Designing a minibinder for a sensory transduction regulator

The target is a sensory transduction regulator from Streptomycetaceae, or possibly one domain of it. Its site spans strands, loops and helices, mixing hydrophobic side chains with polar and charged ones.

Target sequence: MTADHEAHPAHVLLHTDWSRLVKQWATTAGLPVHDEDTHVSLDVTRRQAAADDLHVHLTTSSRFLVAFITNGRTLGPGELARAAAAANAWNIEQLMPTLSVWNVRGKQPHLAGVCTLPLLCRMSQNDFDGTASGWVDQATTMFARCREVFRL

The starting binder, 94 residues long: MKMLIDIDGEDFLDFFNSLISFLLRMDLEIEVFRENGEVVAKIFILSEKTKRAFGAKKGEEVEIEIRVKVKSSEEAKKIIKFLNDVKKEIEKYR

In silico complex, binder last:
């Protein structure tokens, strides 16, 4: 027996297997999954009072696995400045998700949180599940703060 | 929780620079050494707030381990010097 019977053989490279990691996490968490050519989308139903339902879109960009997390609310023109203030307030104090306003000049401007992991990272399924669940939990708190503090 | 990264020495600086803005927002400790012909950087996340962003439980250790394949001792020395300089910069502001 070699000395290499350690947790490292169980670690999976995100570059090659991120989609599989995401789908297994979603299955374990009982989350509906939509697997498409370039991304994986999940719907997270929050049944707690005042908690927003979340939409999670995972894809790759450059050197990163990227998760975009939204609450499905379109911002009105009068809400854009307040949304930018909310994003700044969150981002000063929190590493992830990184909050910003998307589609500012489009028909459906909205807030989204962005989370990343390096694609060269190897992780166990268990650690990946913890991280992805942590992203959803943080996003839940983030959007609750937007609603409660910034009336968004 | 342990995140493992294997990278060739020629790609290391570009990779680490893409990671550095992320890391500089953290309270970190870095260990640098050579092992089996590679340069090893073990990055330990110290802040419980930052650990939570990775989904870690209270008190759980979170480590990023980077193993760098080098082609020569000269390349190894350059990478070790760079990592030690980063370590000093992080400690300067703690």
């Amino acid at each position: 027996m070699t000395a290499d019977h350690e947790a490292h053989p169980a670690h999976v490279l995100l570059h090659t297997d991120w989609s599989r990691l995401v789908k297994q996490w979603a299955t374990t968490a009982g989350l509906p999954v939509h697997d498409e050519d370039t991304h994986v989308s999940l719907d997270v139903t929050r049944r707690q009072a005042a908690a927003d339902d979340l939409h999670v879109h995972l894809t790759t960009s450059s050197r990163f696995l990227v998760a975009f997390i939204t609450n499905g609310r379109t911002l009105g023109p009068g809400e854009l400045a307040r949304a930018a203030a909310a994003a700044n307030a969150w981002n000063i104090e929190q590493l992830m998700p990184t909050l910003s306003v998307w589609n500012v000049r489009g028909k459906q401007p909205h807030l989204a949180g962005v989370c990343t992991l390096p694609l060269l990272c190897r992780m166990s399924q268990n650690d990946f599940d913890g991280t992805a669940s942590g992203w959803v939990d943080q996003a839940t708190t983030m959007f609750a703060r937007c609603r409660e503090v910034f009336r968004l | 929780m342990k995140m493992l990264i294997d990278i060739d020495g020629e790609d290391f600086l570009d990779f680490f620079n893409s990671l550095i803005s992320f890391l500089l927002r953290m309270d970190l400790e870095i260990e640098v050494f050579r092992e089996n012909g590679e340069v090893v950087a073990k990055i330990f996340i110290l802040s419980e707030k930052t650990k939570r962003a990775f989904g870690a439980k209270k008190g759980e250790e979170v480590e990023i381990e980077i193993r760098v394949k080098v082609k020569s001792s000269e390349e190894a020395k350059k990478i070790i010097k760079f990592l030690n300089d980063v370590k000093k910069e992080i400690e300067k502001y703690r």

All structures and binding outcomes here come from computation, and none has been measured. Every mutation is in the binder, and each mutant is made from and compared with the working design, the best so far.

A53, in the binder's second helix, grazes the target's L95, M96 and W135. Is A53→S an improvement over the starting design?

Result: No, predicted binding is on par, and alanine stays. Serine packs against the target's L95 and M96 and hydrogen-bonds to the M96 backbone, but contacts lost at the target's P118 and L120 may offset this.

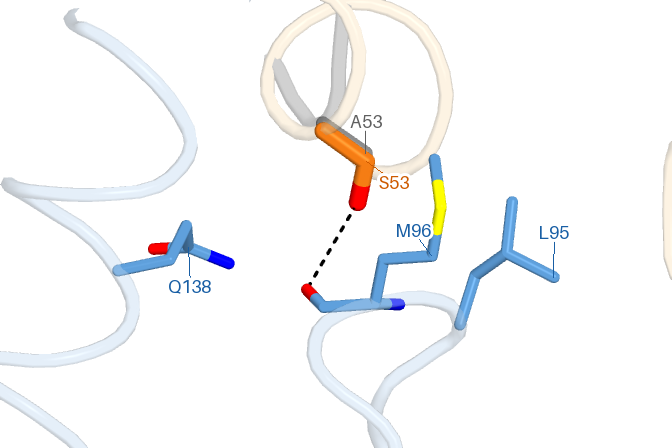
A53→S near the target's L95, M96 and Q138, with the old side chain gray, the new one orange and target residues blue. The close-ups each come from a single predicted structure, whose polar contacts are dashed; the discussion ignores those that don't recur across predictions.

The binder's L4 lies against the target's H8, H11 and R122, pairing backbones with R122. I7 touches the target's L120, while R25 rests on its L95 and hydrogen-bonds to its N91 and Q94 backbones. Do L4→A, I7→D and R25→H leave binding better or worse?

Result: Far worse in the prediction, with no reliable bound arrangement. Shrinking or charging hydrophobic contacts could be costly, but no single mutation can be blamed.

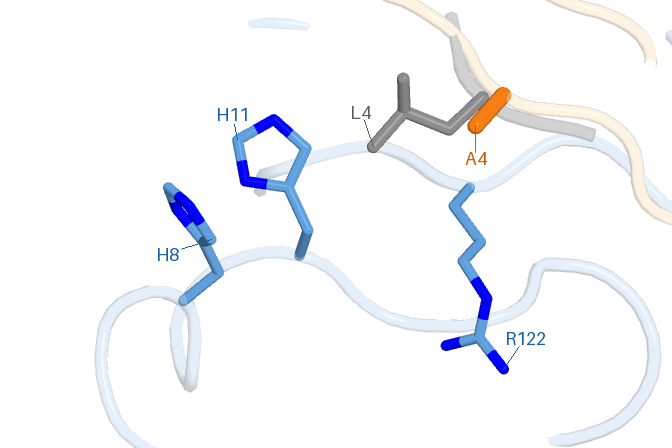
L4→A beside the target's H8, H11 and R122.

M3, in the binder's first strand, packs against the target's C121 and M123, while R25 and A53 flank its L95. Does combining M3→L, R25→N and A53→L gain or lose affinity?

Result: It loses a great deal of predicted affinity, and no convincing complex forms. Asparagine may be too short or leucine at 53 too bulky, though their effects are not separated.

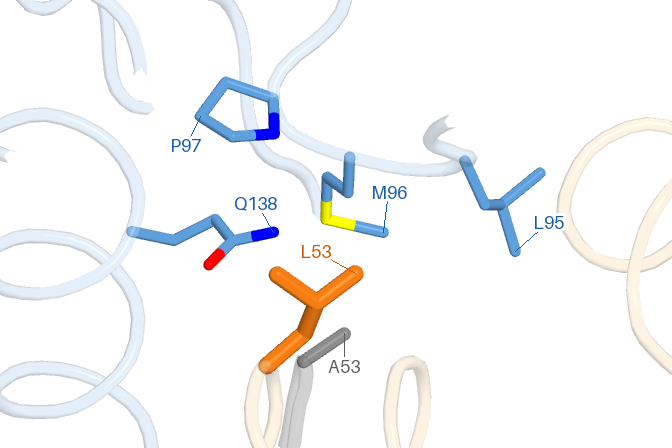
A53→L near the target's L95, M96 and Q138.

L19, in the binder's first helix, only brushes the target's P118. Is L19→V an improvement?

Result: Yes, a large predicted improvement, and this becomes the working design. Valine packs against the target's F64. Its shorter, branched side chain may let the helix settle more comfortably against the aromatic ring.

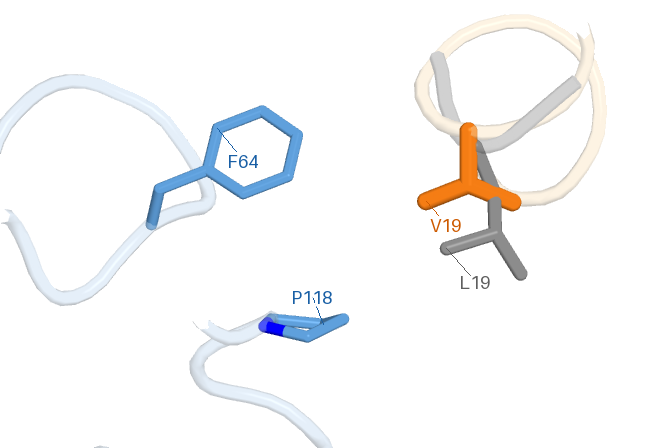
L19→V with the target's F64 and P118.

The binder's R25 reaches the target's N91, Q94 and L95, T50 grazes that same L95, and A41 has no lasting contact. With R25→N, A41→V and T50→N, does the binder hold the target better or worse than the working design does?

Result: Much worse, as modelled. None of the new residues holds on to the target, and the binder's F22 loses the target's M96. New bonds to the target's R63 suggest that the first helix shifts once its hold on the L95 loop loosens.

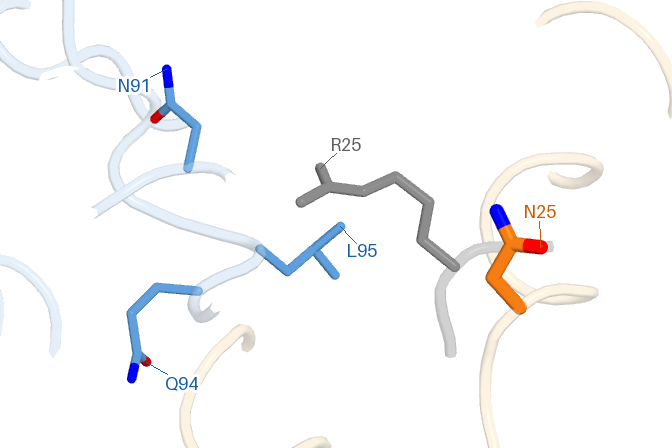
R25→N near the target's N91, Q94 and L95.

The binder's D14 skims the target's R63, F22 covers its L95 and M96, and E60 sits near its like-charged D127. Does the mutant with D14→E, F22→Y and E60→K gain or lose affinity?

Result: Predicted affinity falls sharply. E14 forms a salt bridge with the target's R63 and the charge conflict disappears, but Y22 no longer packs on the target's M96. Lost packing may outweigh better charge pairing, though the cause is not isolated.

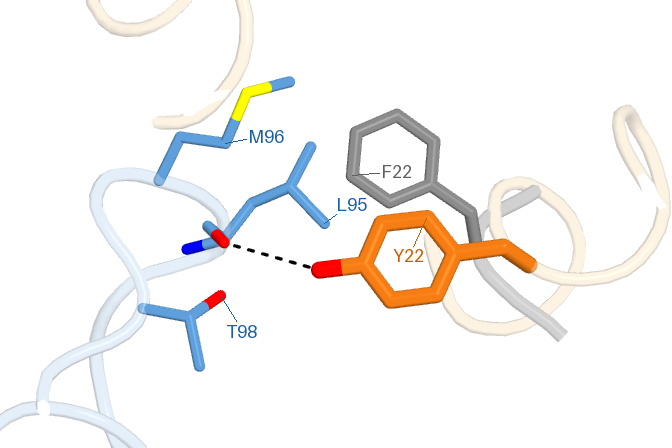
F22→Y beside the target's L95, M96 and T98.

The binder's M3 rests on the target's C121 and M123. Is M3→L alone an improvement?

Result: No, it is computed to be about level, and the working design is unchanged. Leucine keeps both contacts, so either hydrophobic side chain seems to serve.

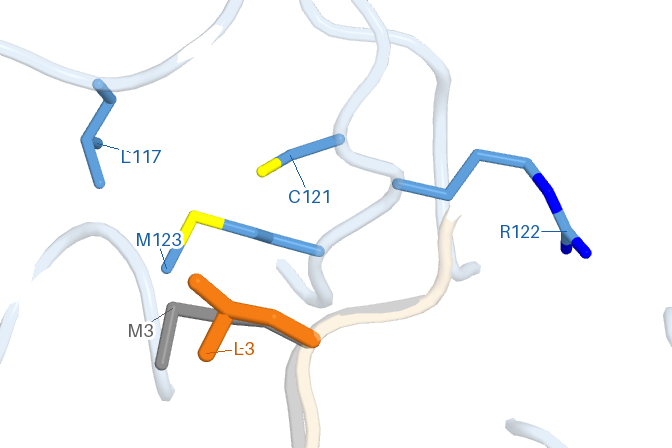
M3→L among the target's L117, C121, R122 and M123.

The ring of the binder's F22 lies on the target's L95 and M96. Does F22→E leave binding better or worse?

Result: Worse, by prediction. Glutamate leaves the target's M96 and hardly reaches L95. A carboxylate is probably a poor partner for these greasy side chains.

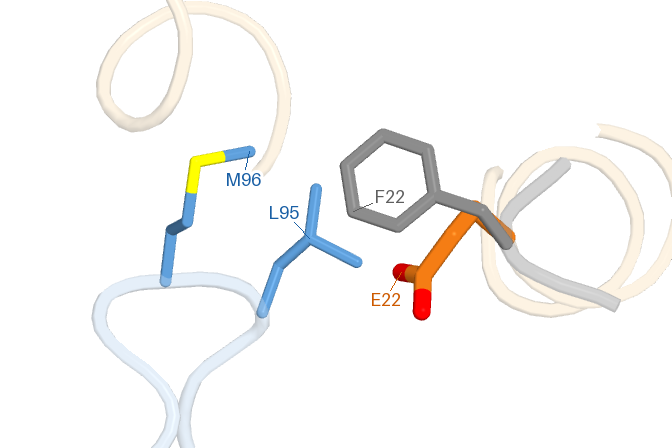
F22→E beside the target's L95 and M96.

S73, in the binder's third helix, has no consistent contact with the target. Does S73→K gain or lose affinity?

Result: Neither; expected affinity is about the same, and serine stays. Lysine also remains clear of the target.

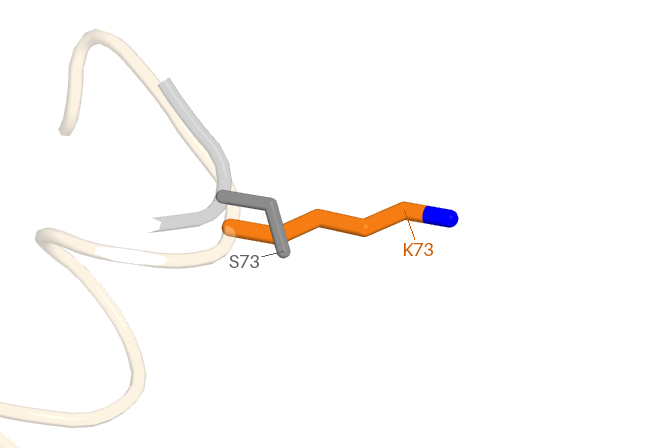
S73→K, with no target residue near enough to draw.

F54, in the binder's second helix, packs against the target's M96, and its backbone hydrogen-bonds to the target's T131. Is F54→N an improvement?

Result: No, it is a big predicted step backward, with no dependable placement on the target. Asparagine could make the same backbone bonds, so the missing hydrophobic ring is the likelier cause.

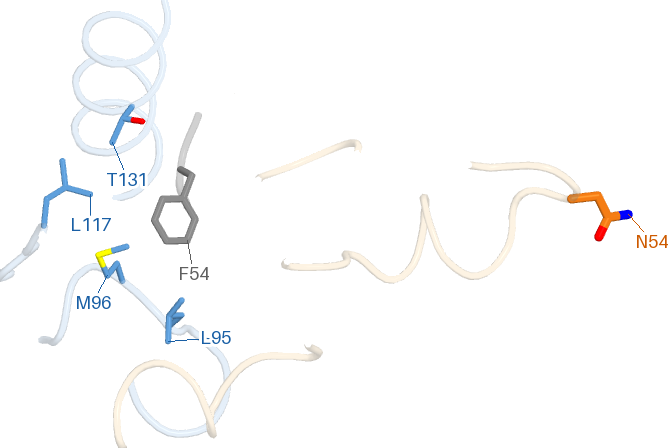
F54→N overlaid on the earlier design's pose, with the target's L95, M96, L117 and T131.

The binder's M3 touches the target's C121 and M123, while L28 and R34, in its second strand, have no regular contact. Do M3→L, L28→V and R34→E leave binding better or worse?

Result: Better in the model, and all three enter the working design. L3 touches the target's M123 and the binder's S18 meets the target's F64, but V28 and E34 stay off the interface. Since M3→L alone was neutral, the other mutations or the combination may act through the binder's fold or charge.

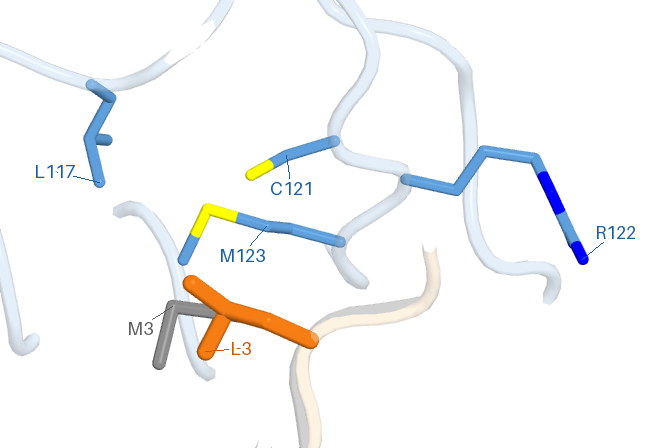
M3→L with the target's L117, C121, R122 and M123.

The binder's first residue, M1, leans on the target's D127. Does M1→T gain or lose affinity?

Result: It loses heavily in predicted affinity. Threonine still touches the target's D127, while the binder's A53 slips off the target's L95. These small changes hardly explain the drop.

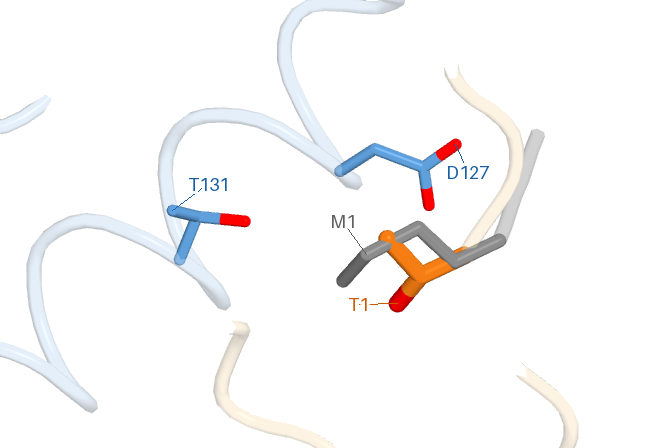
M1→T near the target's D127 and T131.

Is M1→L, which puts a hydrophobic residue at that same contact with the target's D127, an improvement?

Result: No, computed binding falls far behind. Leucine keeps the contact, but the binder's K2 loses its backbone bond to the target's H11. As both replacements are branched and shorter, methionine's reach and flexibility may be what counts.

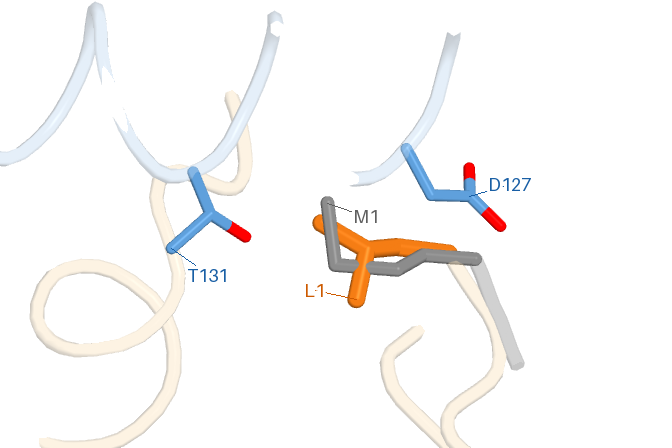
M1→L near the target's D127 and T131.

In the working design, R25 lies against the target's L95. Does the R25→L mutant bind the target better or worse?

Result: Far worse, according to the prediction. Leucine makes no lasting contact, the binder's F22 loses the target's M96, and the first helix gains contacts with the target's R63, much as in the earlier mutant with R25→N, A41→V and T50→N. Arginine's long side chain probably helps hold the helix in place.

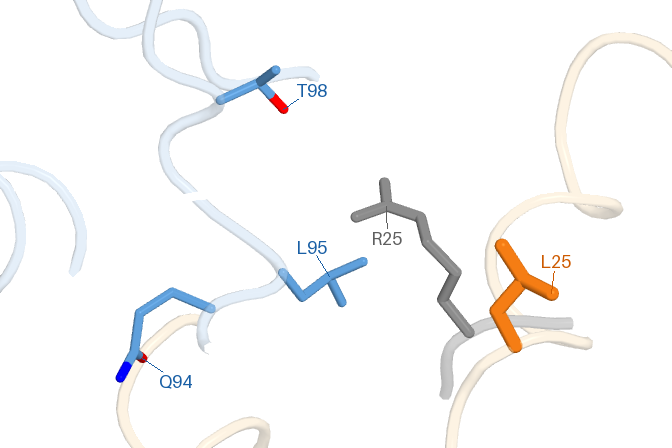
R25→L near the target's Q94, L95 and T98.

Along the binder's first helix, F15 meets the target's P118 and L120, V19 its F64, and F22 its L95 and M96. Do F15→Y, V19→I and F22→Y gain or lose affinity?

Result: They lose much of the modelled affinity. I19 stays on the target's F64, but Y15 trades P118 for R63, and Y22 moves to the target's F64, T116 and P118, bonding to the T116 backbone. Together, the added bulk and hydroxyl groups seem to displace the helix.

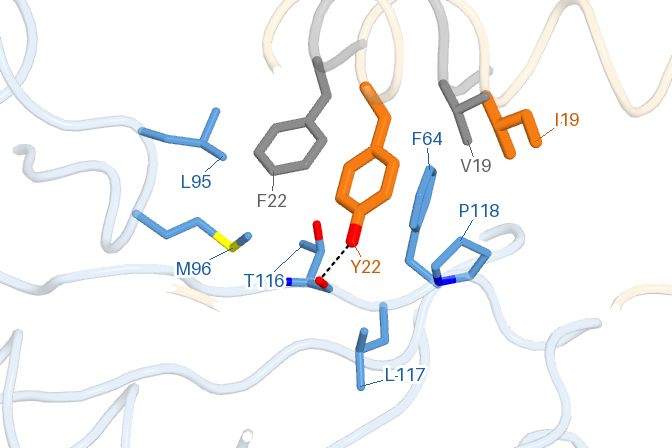
F22→Y and V19→I with the target's F64, L95, M96, T116 and P118.

N17, also in the binder's first helix, has no stable contact with the target. Is N17→K an improvement?

Result: Yes, a predicted improvement, and it joins the working design. Lysine is also off the interface, so contacts do not explain the gain. It favors helices more than asparagine does and may steady this one.

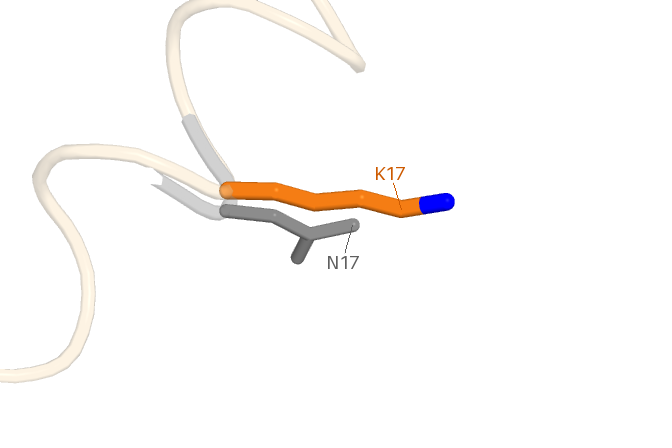
N17→K, with no target residue close enough to show.

The binder's K2 bonds through its backbone to the target's H11 and D127, L4 packs against the target's H8, H11 and R122, and D14 grazes its R63. Do K2→R, L4→K and D14→I leave binding better or worse?

Result: Much worse in the computation. The strand's backbone bonds survive and I14 still grazes the target's R63, but K4 packs only on H11, and the second helix sheds contacts. A positive charge beside the target's R122 is one plausible cause.

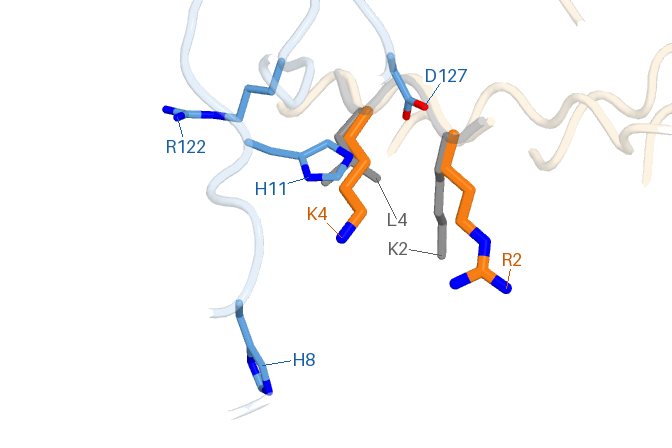
L4→K and K2→R with the target's H8, H11, R122 and D127.

The binder's F54 now packs against the target's L117, with a backbone bond to its T131. Does F54→P gain or lose affinity?

Result: It suffers a large predicted loss, leaving no trustworthy complex. Like asparagine, proline removes the aromatic ring, and it may also distort the helix.

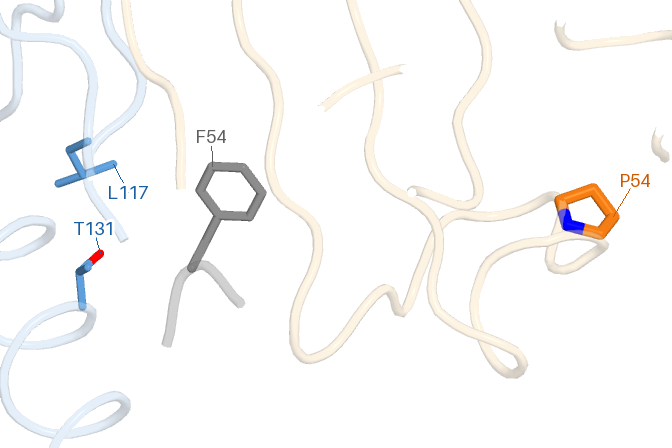
F54→P overlaid on the earlier design's pose, with the target's L117 and T131.

The best design overall carries M3→L, N17→K, L19→V, L28→V and R34→E. It is predicted to bind far better than the start, with a confidently modelled interface.

Final sequence: MKLLIDIDGEDFLDFFKSVISFLLRMDVEIEVFEENGEVVAKIFILSEKTKRAFGAKKGEEVEIEIRVKVKSSEEAKKIIKFLNDVKKEIEKYR

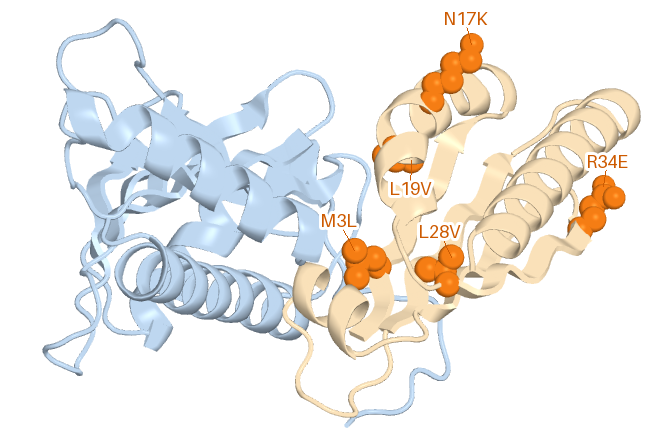
The final complex, with the target pale blue, the binder pale orange and side chains changed from the start as orange spheres.

The predictions favor a binder whose first strand pairs with the target's R122 backbone, with methionine at position 1 and methionine or leucine at 3. The best design also keeps hydrophobic residues at 4, 5 and 7 and a salt bridge from D6 to the target's R122. In the helices, the predictions favor a compact valine at 19 against the target's F64, phenylalanine at 22 on its L95 and M96, a long arginine at 25, and phenylalanine at 54 near its M96 and L117. Lysine at 17 appears to help indirectly.

They disfavor shorter side chains at 1 and 25, a negative charge at 22, and losing the ring at 54. Tyrosine at 15 or 22 and charges at 4 or 7 also look risky, though these appear only in combinations. New polar bonds to the target's R63 never rescue a mutant that gives up packing on its L95 and M96 loop.